# A minibinder against a PPC domain-containing protein from Candidatus Thorarchaeota

Target sequence: MDPGEDVLESIEAVAKEYGIKSGQISLIGAVSKAKLGYYHRESAEYKHFMVNEDVEVVSCMGDISSHEGNIVVHAHMIVADESGKCYGGHLMIGCEVSVTIELVVIETEINLTRKYDDLTGLNLLNIH

Starting binder, 74 residues: MRVASIRLNLLGESYRIYAIDFGPDYVADPEAMLRLAAESLGSRIAASASDEEAARIRRDVREALRSQPLEVRR

Predicted starting complex, target first:
């Protein structure tokens, strides 16, 4: 399939094409697989798991910001299977759109940037 | 991918809203998504505003939706 199949990559592509450097995002839809993460603070790394089946995107919310001049998309997503069991986590590359994704971006003039935080090992939001 | 967008200026603050439908089956309606998103943003801002400001917000959202061509692109 063509570019735009991956949820996170598609959001990043939209942000790049329209020059969106600061904003809030939300979406719903359906994916044929999901890759979701969680941050393990002791090892300073993301761990992840896969949901390899058609699932509903029940919720996905996040933001677009910049870090060192680069656009950063940070979002968390919840998916649900046919029995209603939910899985949630940090949105990673690896979520394949199955039917559609309905994405809304509200761009702001507030300059949202990220700055490395020594305590957590994460790039956290910083308003200028 | 289909994209619609609108610019709103509400109480001196500028917003641009994008409604995007992407995936192999283009079944969503970006124009309807956009209208809903614009009205929702206006309502949330109006909820914490004075009565005069809330009326102005609602008018400005309505005018923006009426006057701006809703650009839909692939």
């Amino acid at each position: 399939m063509d570019p735009g199949e991956d949820v996170l990559e598609s959001i990043e592509a939209v942000a790049k094409e329209y020059g969106i450097k600061s904003g809030q995002i939300s979406l719903i839809g359906a994916v044929s697989k999901a890759k979701l993460g969680y941050y393990h603070r002791e090892s300073a790394e993301y761990k992840h798991f896969m949901v390899n089946e058609d699932v509903e995107v029940v919720s996905c919310m996040g933001d677009i910001s910049s870090h060192e001049g680069n656009i950063v998309v940070h979002a968390h997503m919840i998916v649900a299977d046919e029995s209603g069991k939910c899985y949630g986590g940090h949105l990673m590359i690896g979520c394949e759109v199955s039917v559609t994704i309905e994405l809304v971006v509200i761009e702001t003039e507030i300059n949202l940037t990220r700055k490395y935080d020594d305590l957590t090992g994460l790039n956290l939001l910083n308003i200028h | 991918m289909r994209v619609a967008s609108i610019r709103l200026n509400l109480l001196g603050e500028s917003y641009r809203i994008y409604a995007i439908d992407f995936g192999p089956d283009y079944v969503a309606d970006p124009e309807a998504m956009l209208r809903l998103a614009a009205e929702s943003l206006g309502s949330r801002i109006a909820a914490s505003a004075s009565d005069e400001e809330a009326a102005r917000i609602r008018r400005d959202v309505r005018e923006a939706l009426r006057s701006q061509p809703l650009e839909v692109r692939r």

The site on this PPC domain-containing protein consisted of a strand running from V99 to E107, the loops at either end, and a neighbouring helix carrying S10, V14 and Y18. The binder's second strand paired with that target strand through backbone hydrogen bonds. Binder Y18, I20 and F22 reached toward the target's helix, while binder M33 and A37, on the binder's first helix, rested on target E102 and V104.

All structures and binding outcomes here were predicted by computer, and none was measured. Each design was made from the best design so far and compared with it. Swaps always refer to binder residues.

## The second strand and its neighbours

The first design combined D21→N and G23→V, and computed binding went down. Binder D21 had formed a hydrogen bond with target T100, whereas the asparagine only grazed T100, I101 and E102. The valine settled against target V99 and T100, where glycine had made little contact. Nearby, binder F22 lost its backbone hydrogen bond to T100, and binder V27 and A28 came away from target T100 and E102. The pair seems to have unsettled this end of the interface, though the swaps could not be judged separately. Neither was kept.

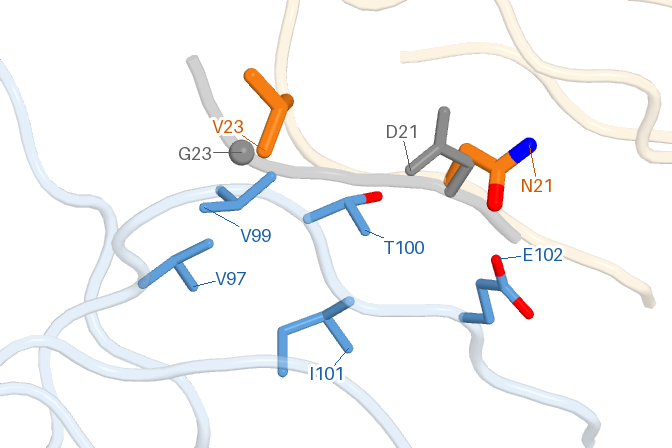
D21→N and G23→V beside target V99, T100, I101 and E102, with old side chains in gray, new ones in orange and target residues in blue. Only one of the repeated predictions is pictured each time, with dashes for its possible hydrogen bonds; the text counts only contacts that most of the models share.

V3→E with I17→L also lowered computed binding. The glutamate lay against target Y18 as the valine had, and added a hydrogen bond to it. Leucine at 17 preserved the contact with target I106. These contacts did not explain the drop, although placing a charge against an aromatic ring may cost more in lost water than a hydrogen bond repays. The starting binder remained the best design so far.

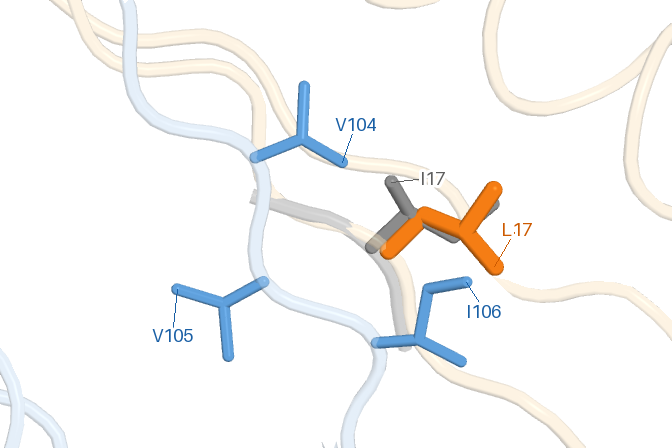
I17→L with target V104, V105 and I106.

With E13→R and Y18→F, computed binding went up. Binder E13 had no steady contact, and the arginine just brushed target E109. Phenylalanine at 18 retained the tyrosine's packing against target Y18, I20 and V105 and its backbone bond to V105, but gave up the hydrogen bond to target E107. Meanwhile, binder R16 gained packing on E107 and a hydrogen bond to the backbone of target Y18. Removing the hydroxyl may have made room for R16, and reversing the charge at 13 may have suited the acidic surroundings. Both swaps were carried forward.

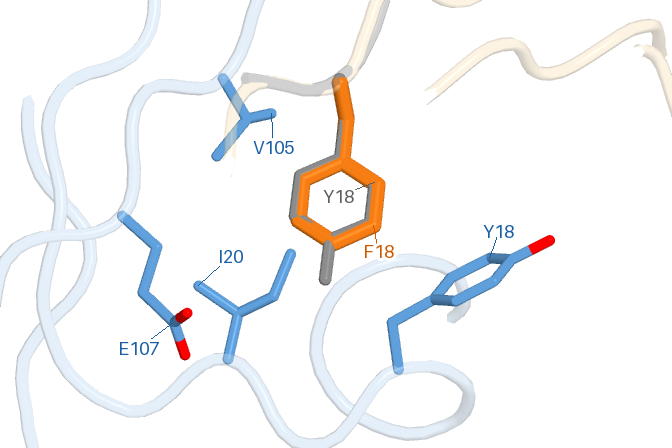
Y18→F among target Y18, I20, V105 and E107.

The next design, Y15→N plus L41→M, sent computed binding down. Binder Y15 had lightly touched target I106, E107 and T108, and the asparagine made a hydrogen bond to the backbone of E107. Methionine at 41 packed against target I106 more closely than leucine had, but binder I17 lost its own contact with I106. One nonpolar contact was thus traded for another, and asparagine, which generally suits strands less well than tyrosine, may have weakened the binder's strand. The pair was dropped.

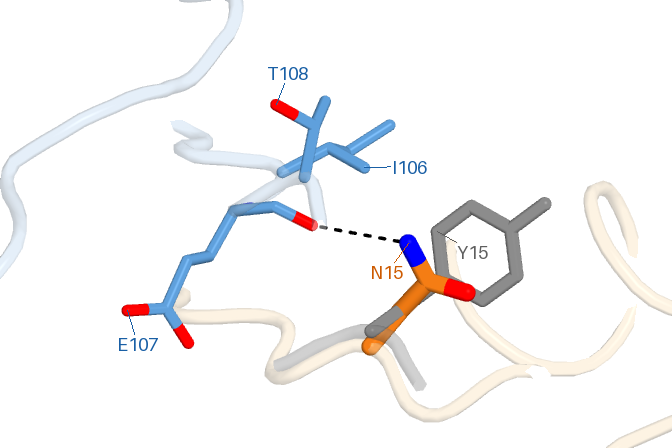
Y15→N next to target I106, E107 and T108.

## The nonpolar face between the target's helix and strand

F22→L, made alone, left computed binding about level. Like phenylalanine, leucine packed against target M1, S10, I101 and L103 and held the backbone bond to I101. A backbone bond to target M1 disappeared, while binder M1 picked up contact with that residue and binder P24 with target P3 and S98. This spot apparently did not require an aromatic ring. With no gain, F22 stayed.

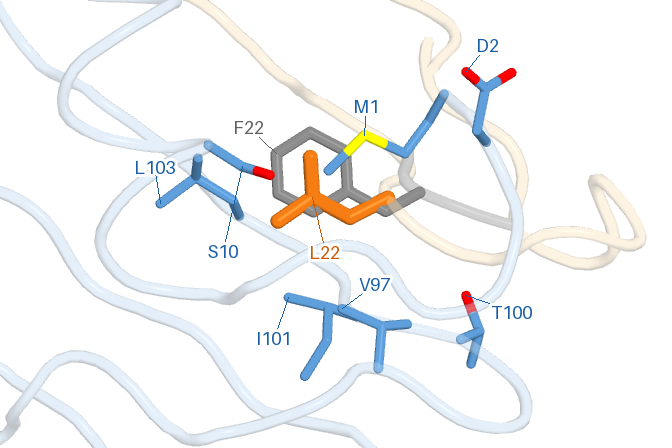
F22→L with target M1, S10, I101 and L103.

Computed binding also held steady with I17→V, F18→M and M33→L together. The shorter valine no longer reached target I106 and only skimmed V105. Methionine at 18 kept the packing on target Y18 and I20 and the backbone bond to V105, but no longer packed against V105. Leucine at 33 added target V104 to the existing contact with E102. Elsewhere, binder P24 met target S98, and binder D25 packed on and made a backbone bond with target V99. Gains and losses may have cancelled, and none of the swaps was kept.

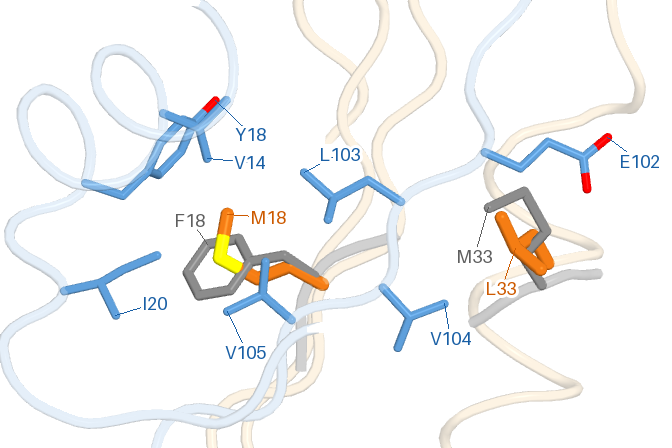
F18→M and M33→L with target Y18, I20, E102, V104 and V105.

Pairing I17→L with F22→I made little difference to computed binding. Leucine again replaced isoleucine against target I106. Isoleucine at 22 kept the contacts with target S10, I101 and L103, and exchanged those with target M1 for packing on E5 and a backbone hydrogen bond to T100. Both positions seemed to accept similar nonpolar side chains, which pointed tentatively to V3→E as the cause of the earlier drop involving I17→L. The best design so far was unchanged.

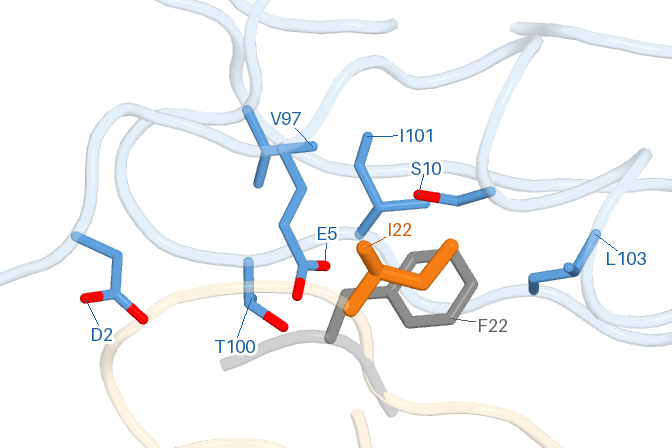
F22→I with target E5, S10, T100, I101 and L103.

After V3→I, computed binding was essentially the same. Isoleucine rested on target Y18 just as valine had, while binder I20 lost its contact with target V14. The extra carbon found no new partner, and V3 was retained.

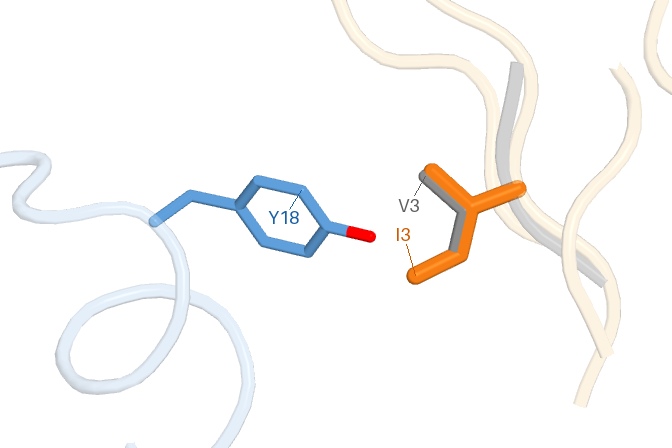
V3→I beside target Y18.

## Along the paired strands

A design with Y15→N and F18→M brought computed binding down sharply. Before, binder F18 had sat among target Y18, I20 and V105, with binder Y15 loosely beside target I106 to T108. Afterwards the binder could not be placed with confidence, so there were no new contacts to read. Y15→N had already appeared in a design with lower computed binding, and F18→M in one with no change. Losing both aromatic rings may have been more than the strand could tolerate. The design was discarded.

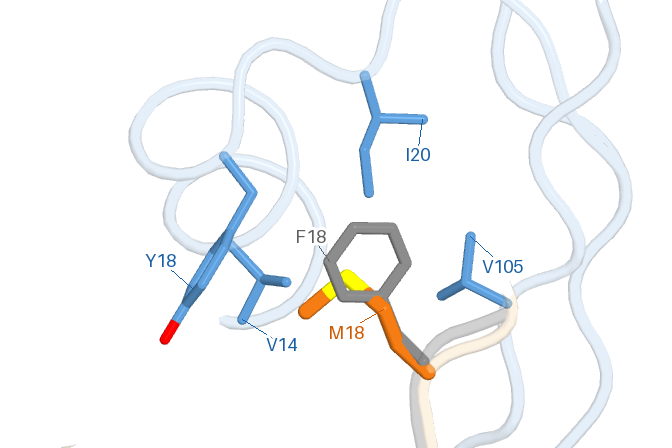
F18→M with target V14, Y18, I20 and V105.

R16→Y, F22→M and R44→Y together caused another large fall in computed binding. Again no reliable bound position emerged. Binder R16 had supplied a salt bridge to target E107 and a hydrogen bond to the backbone of target Y18, and tyrosine lacks the charge needed for the former. Binder F22 had packed against target I101 and L103, while binder R44 had hardly reached target I106. The loss of R16 was a plausible cause, but it was not isolated, and all three swaps were set aside.

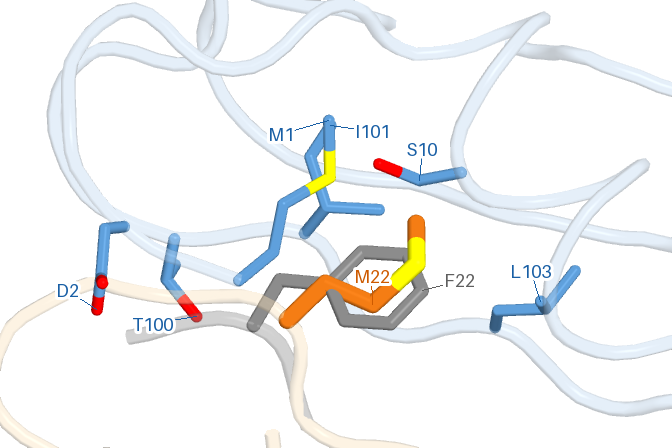
F22→M with target M1, S10, I101 and L103.

Computed binding dropped steeply with R16→Q, F22→L and A28→E. Glutamine kept the backbone bond and packing with target E107, but lost the salt bridge and the bond to the backbone of target Y18. Leucine at 22 made the same contacts as when it was tried alone. Glutamate at 28 still touched target E102, as alanine had, but now brought two negative charges together. Since F22→L alone had been neutral, the likelier causes were the lost attraction at 16 and the new repulsion at 28. Nothing was carried forward.

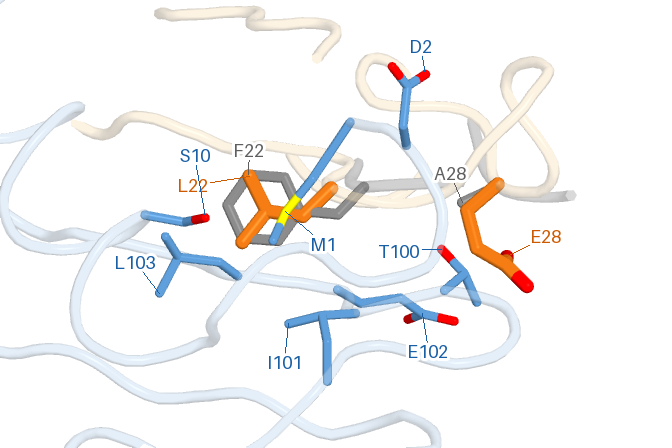
F22→L and A28→E with target S10, I101, E102 and L103.

## The two ends of the strand pairing

The single swap D25→Y raised computed binding. In the best design so far, binder D25 had no steady contact with the target. Tyrosine packed against target V99 and restored a backbone bond to it that the starting binder had made, while binder P24 settled on target S98. Aspartate had made similar contacts in the design containing M33→L without a net gain, so the benefit may have come from the ring's larger nonpolar surface or from removing a negative charge. Y25 was kept.

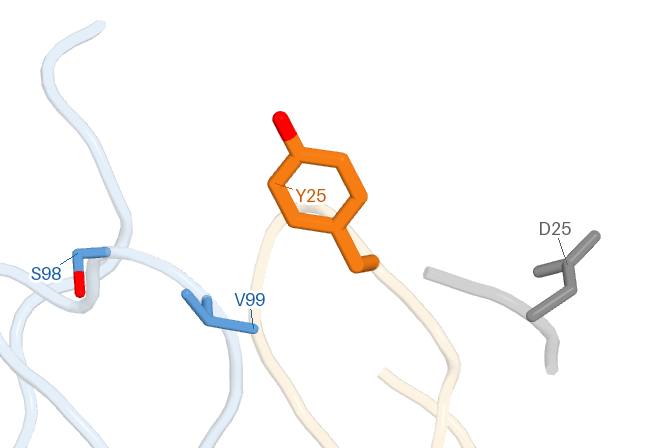
D25→Y near target S98 and V99, with the old binder laid onto the new pose.

When S14→R, D21→E and L41→F were made together, computed binding went up by a large margin. Arginine at 14 kept the serine's packing and backbone hydrogen bond with target E109 and added a salt bridge. The longer glutamate at 21 kept the hydrogen bond to target T100 and also packed against it. Phenylalanine at 41 lay on target I106, which leucine had scarcely reached. Binder P24 gained contact with target V97 and binder Y25 a backbone bond to T100, though binder R73 lost a hydrogen bond to target Y18. Each larger side chain extended an existing contact, so none could be credited alone. This became the best design so far.

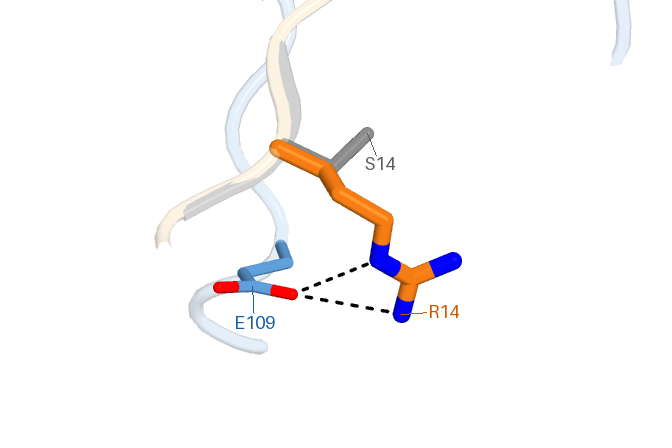
S14→R beside target E109.

R14→H neither raised nor lowered computed binding appreciably. Histidine kept the packing and backbone bond with target E109 and replaced the salt bridge with an ordinary hydrogen bond. A full positive charge therefore seemed unnecessary here, and the salt bridge was probably not the sole source of the preceding gain. R14 stayed.

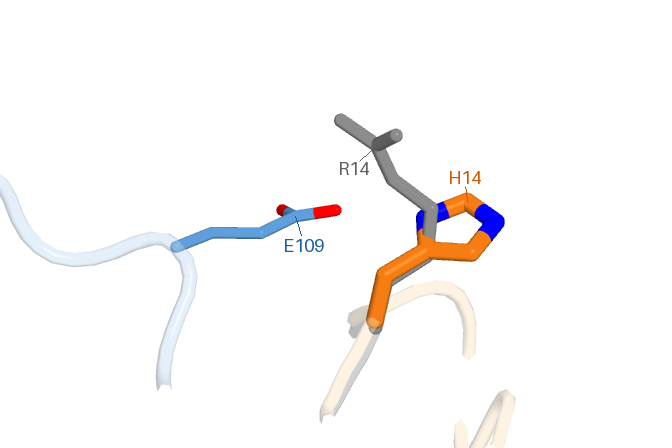
R14→H beside target E109.

## Around target Y18 and E107

Combining F18→Y, G23→A and R73→V pushed computed binding far down. Tyrosine made the same contacts as phenylalanine with target Y18, I20 and V105. However, binder R16 lost its packing on target E107 and its bond to the backbone of target Y18, the very contacts gained when F18 first came in. Binder Y15 also left target T108. Alanine at 23 touched target T100 but lost the glycine's backbone hydrogen bond to target E5, and valine at 73 gave up a faint contact with target Y18. The hydroxyl may have disturbed R16, and the loop may have needed glycine's flexibility, but neither effect was isolated. The swaps were not kept.

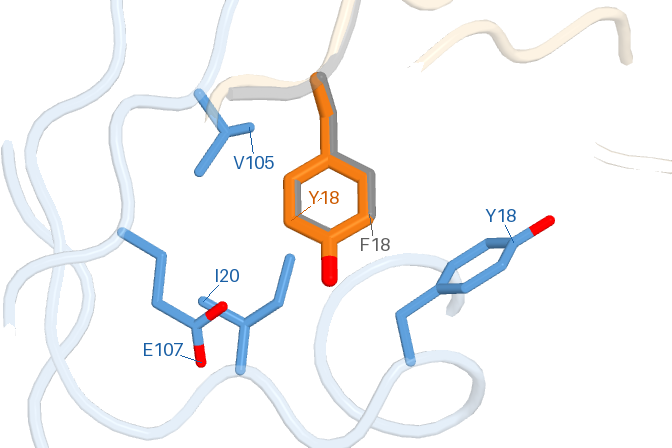
F18→Y among target Y18, I20, V105 and E107.

On its own, R16→L took computed binding down. Leucine retained the backbone bond and packing with target E107, but could form neither the salt bridge nor the hydrogen bond to the backbone of target Y18. Binder Y15 again came off target T108. Together with the tyrosine and glutamine designs, this suggested that arginine's charged tip mattered beyond the space it filled. R16 was retained.

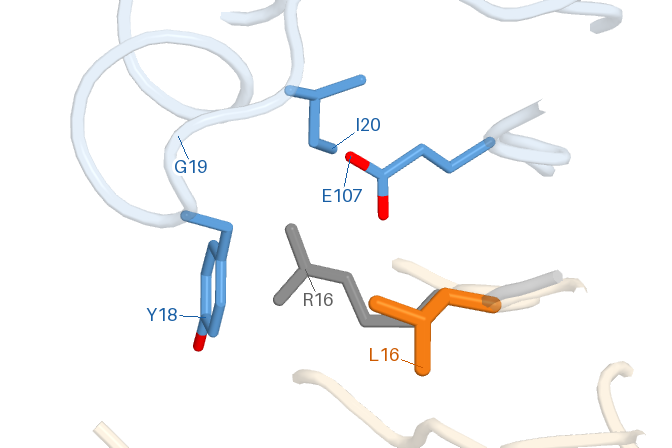
R16→L with target Y18, G19, I20 and E107.

## The whole interface

The best design overall carried E13→R, S14→R, Y18→F, D21→E, D25→Y and L41→F. Its computed binding was far above that of the starting binder, and its interface was predicted with confidence.

Final sequence: MRVASIRLNLLGRRYRIFAIEFGPYYVADPEAMLRLAAESFGSRIAASASDEEAARIRRDVREALRSQPLEVRR

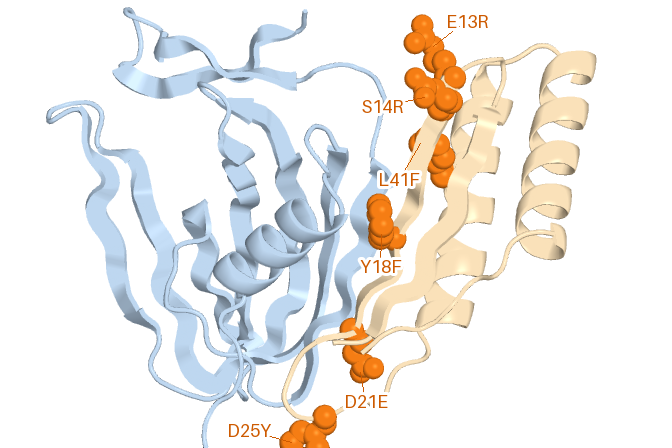
The final complex, with the target in pale blue, the binder in pale orange and side chains that differ from the start as orange spheres.

The predictions favored a binder strand paired along target V99 to E107, with side chains matched to each stretch. At the acidic end, they favored arginine at binder 16, bridging target E107 and the backbone of target Y18. Either arginine or histidine served at binder 14, opposite target E109. In the middle, they favored nonpolar side chains, with phenylalanine at binder 18 against target Y18, I20 and V105, and phenylalanine or leucine at binder 22 against target I101 and L103. At the other end, tyrosine at binder 25 over target V99 gave a gain by itself. Arginine at binder 13, glutamate at 21 by target T100 and phenylalanine at 41 on target I106 were supported only in combination with other swaps.

The clearest thing to avoid was replacing binder R16 with an uncharged residue. On evidence from combined swaps, the predictions also leaned against replacing binder G23, putting asparagine at 15, returning the hydroxyl to 18, and placing a negative charge at binder 3 beside target Y18 or at binder 28 beside target E102.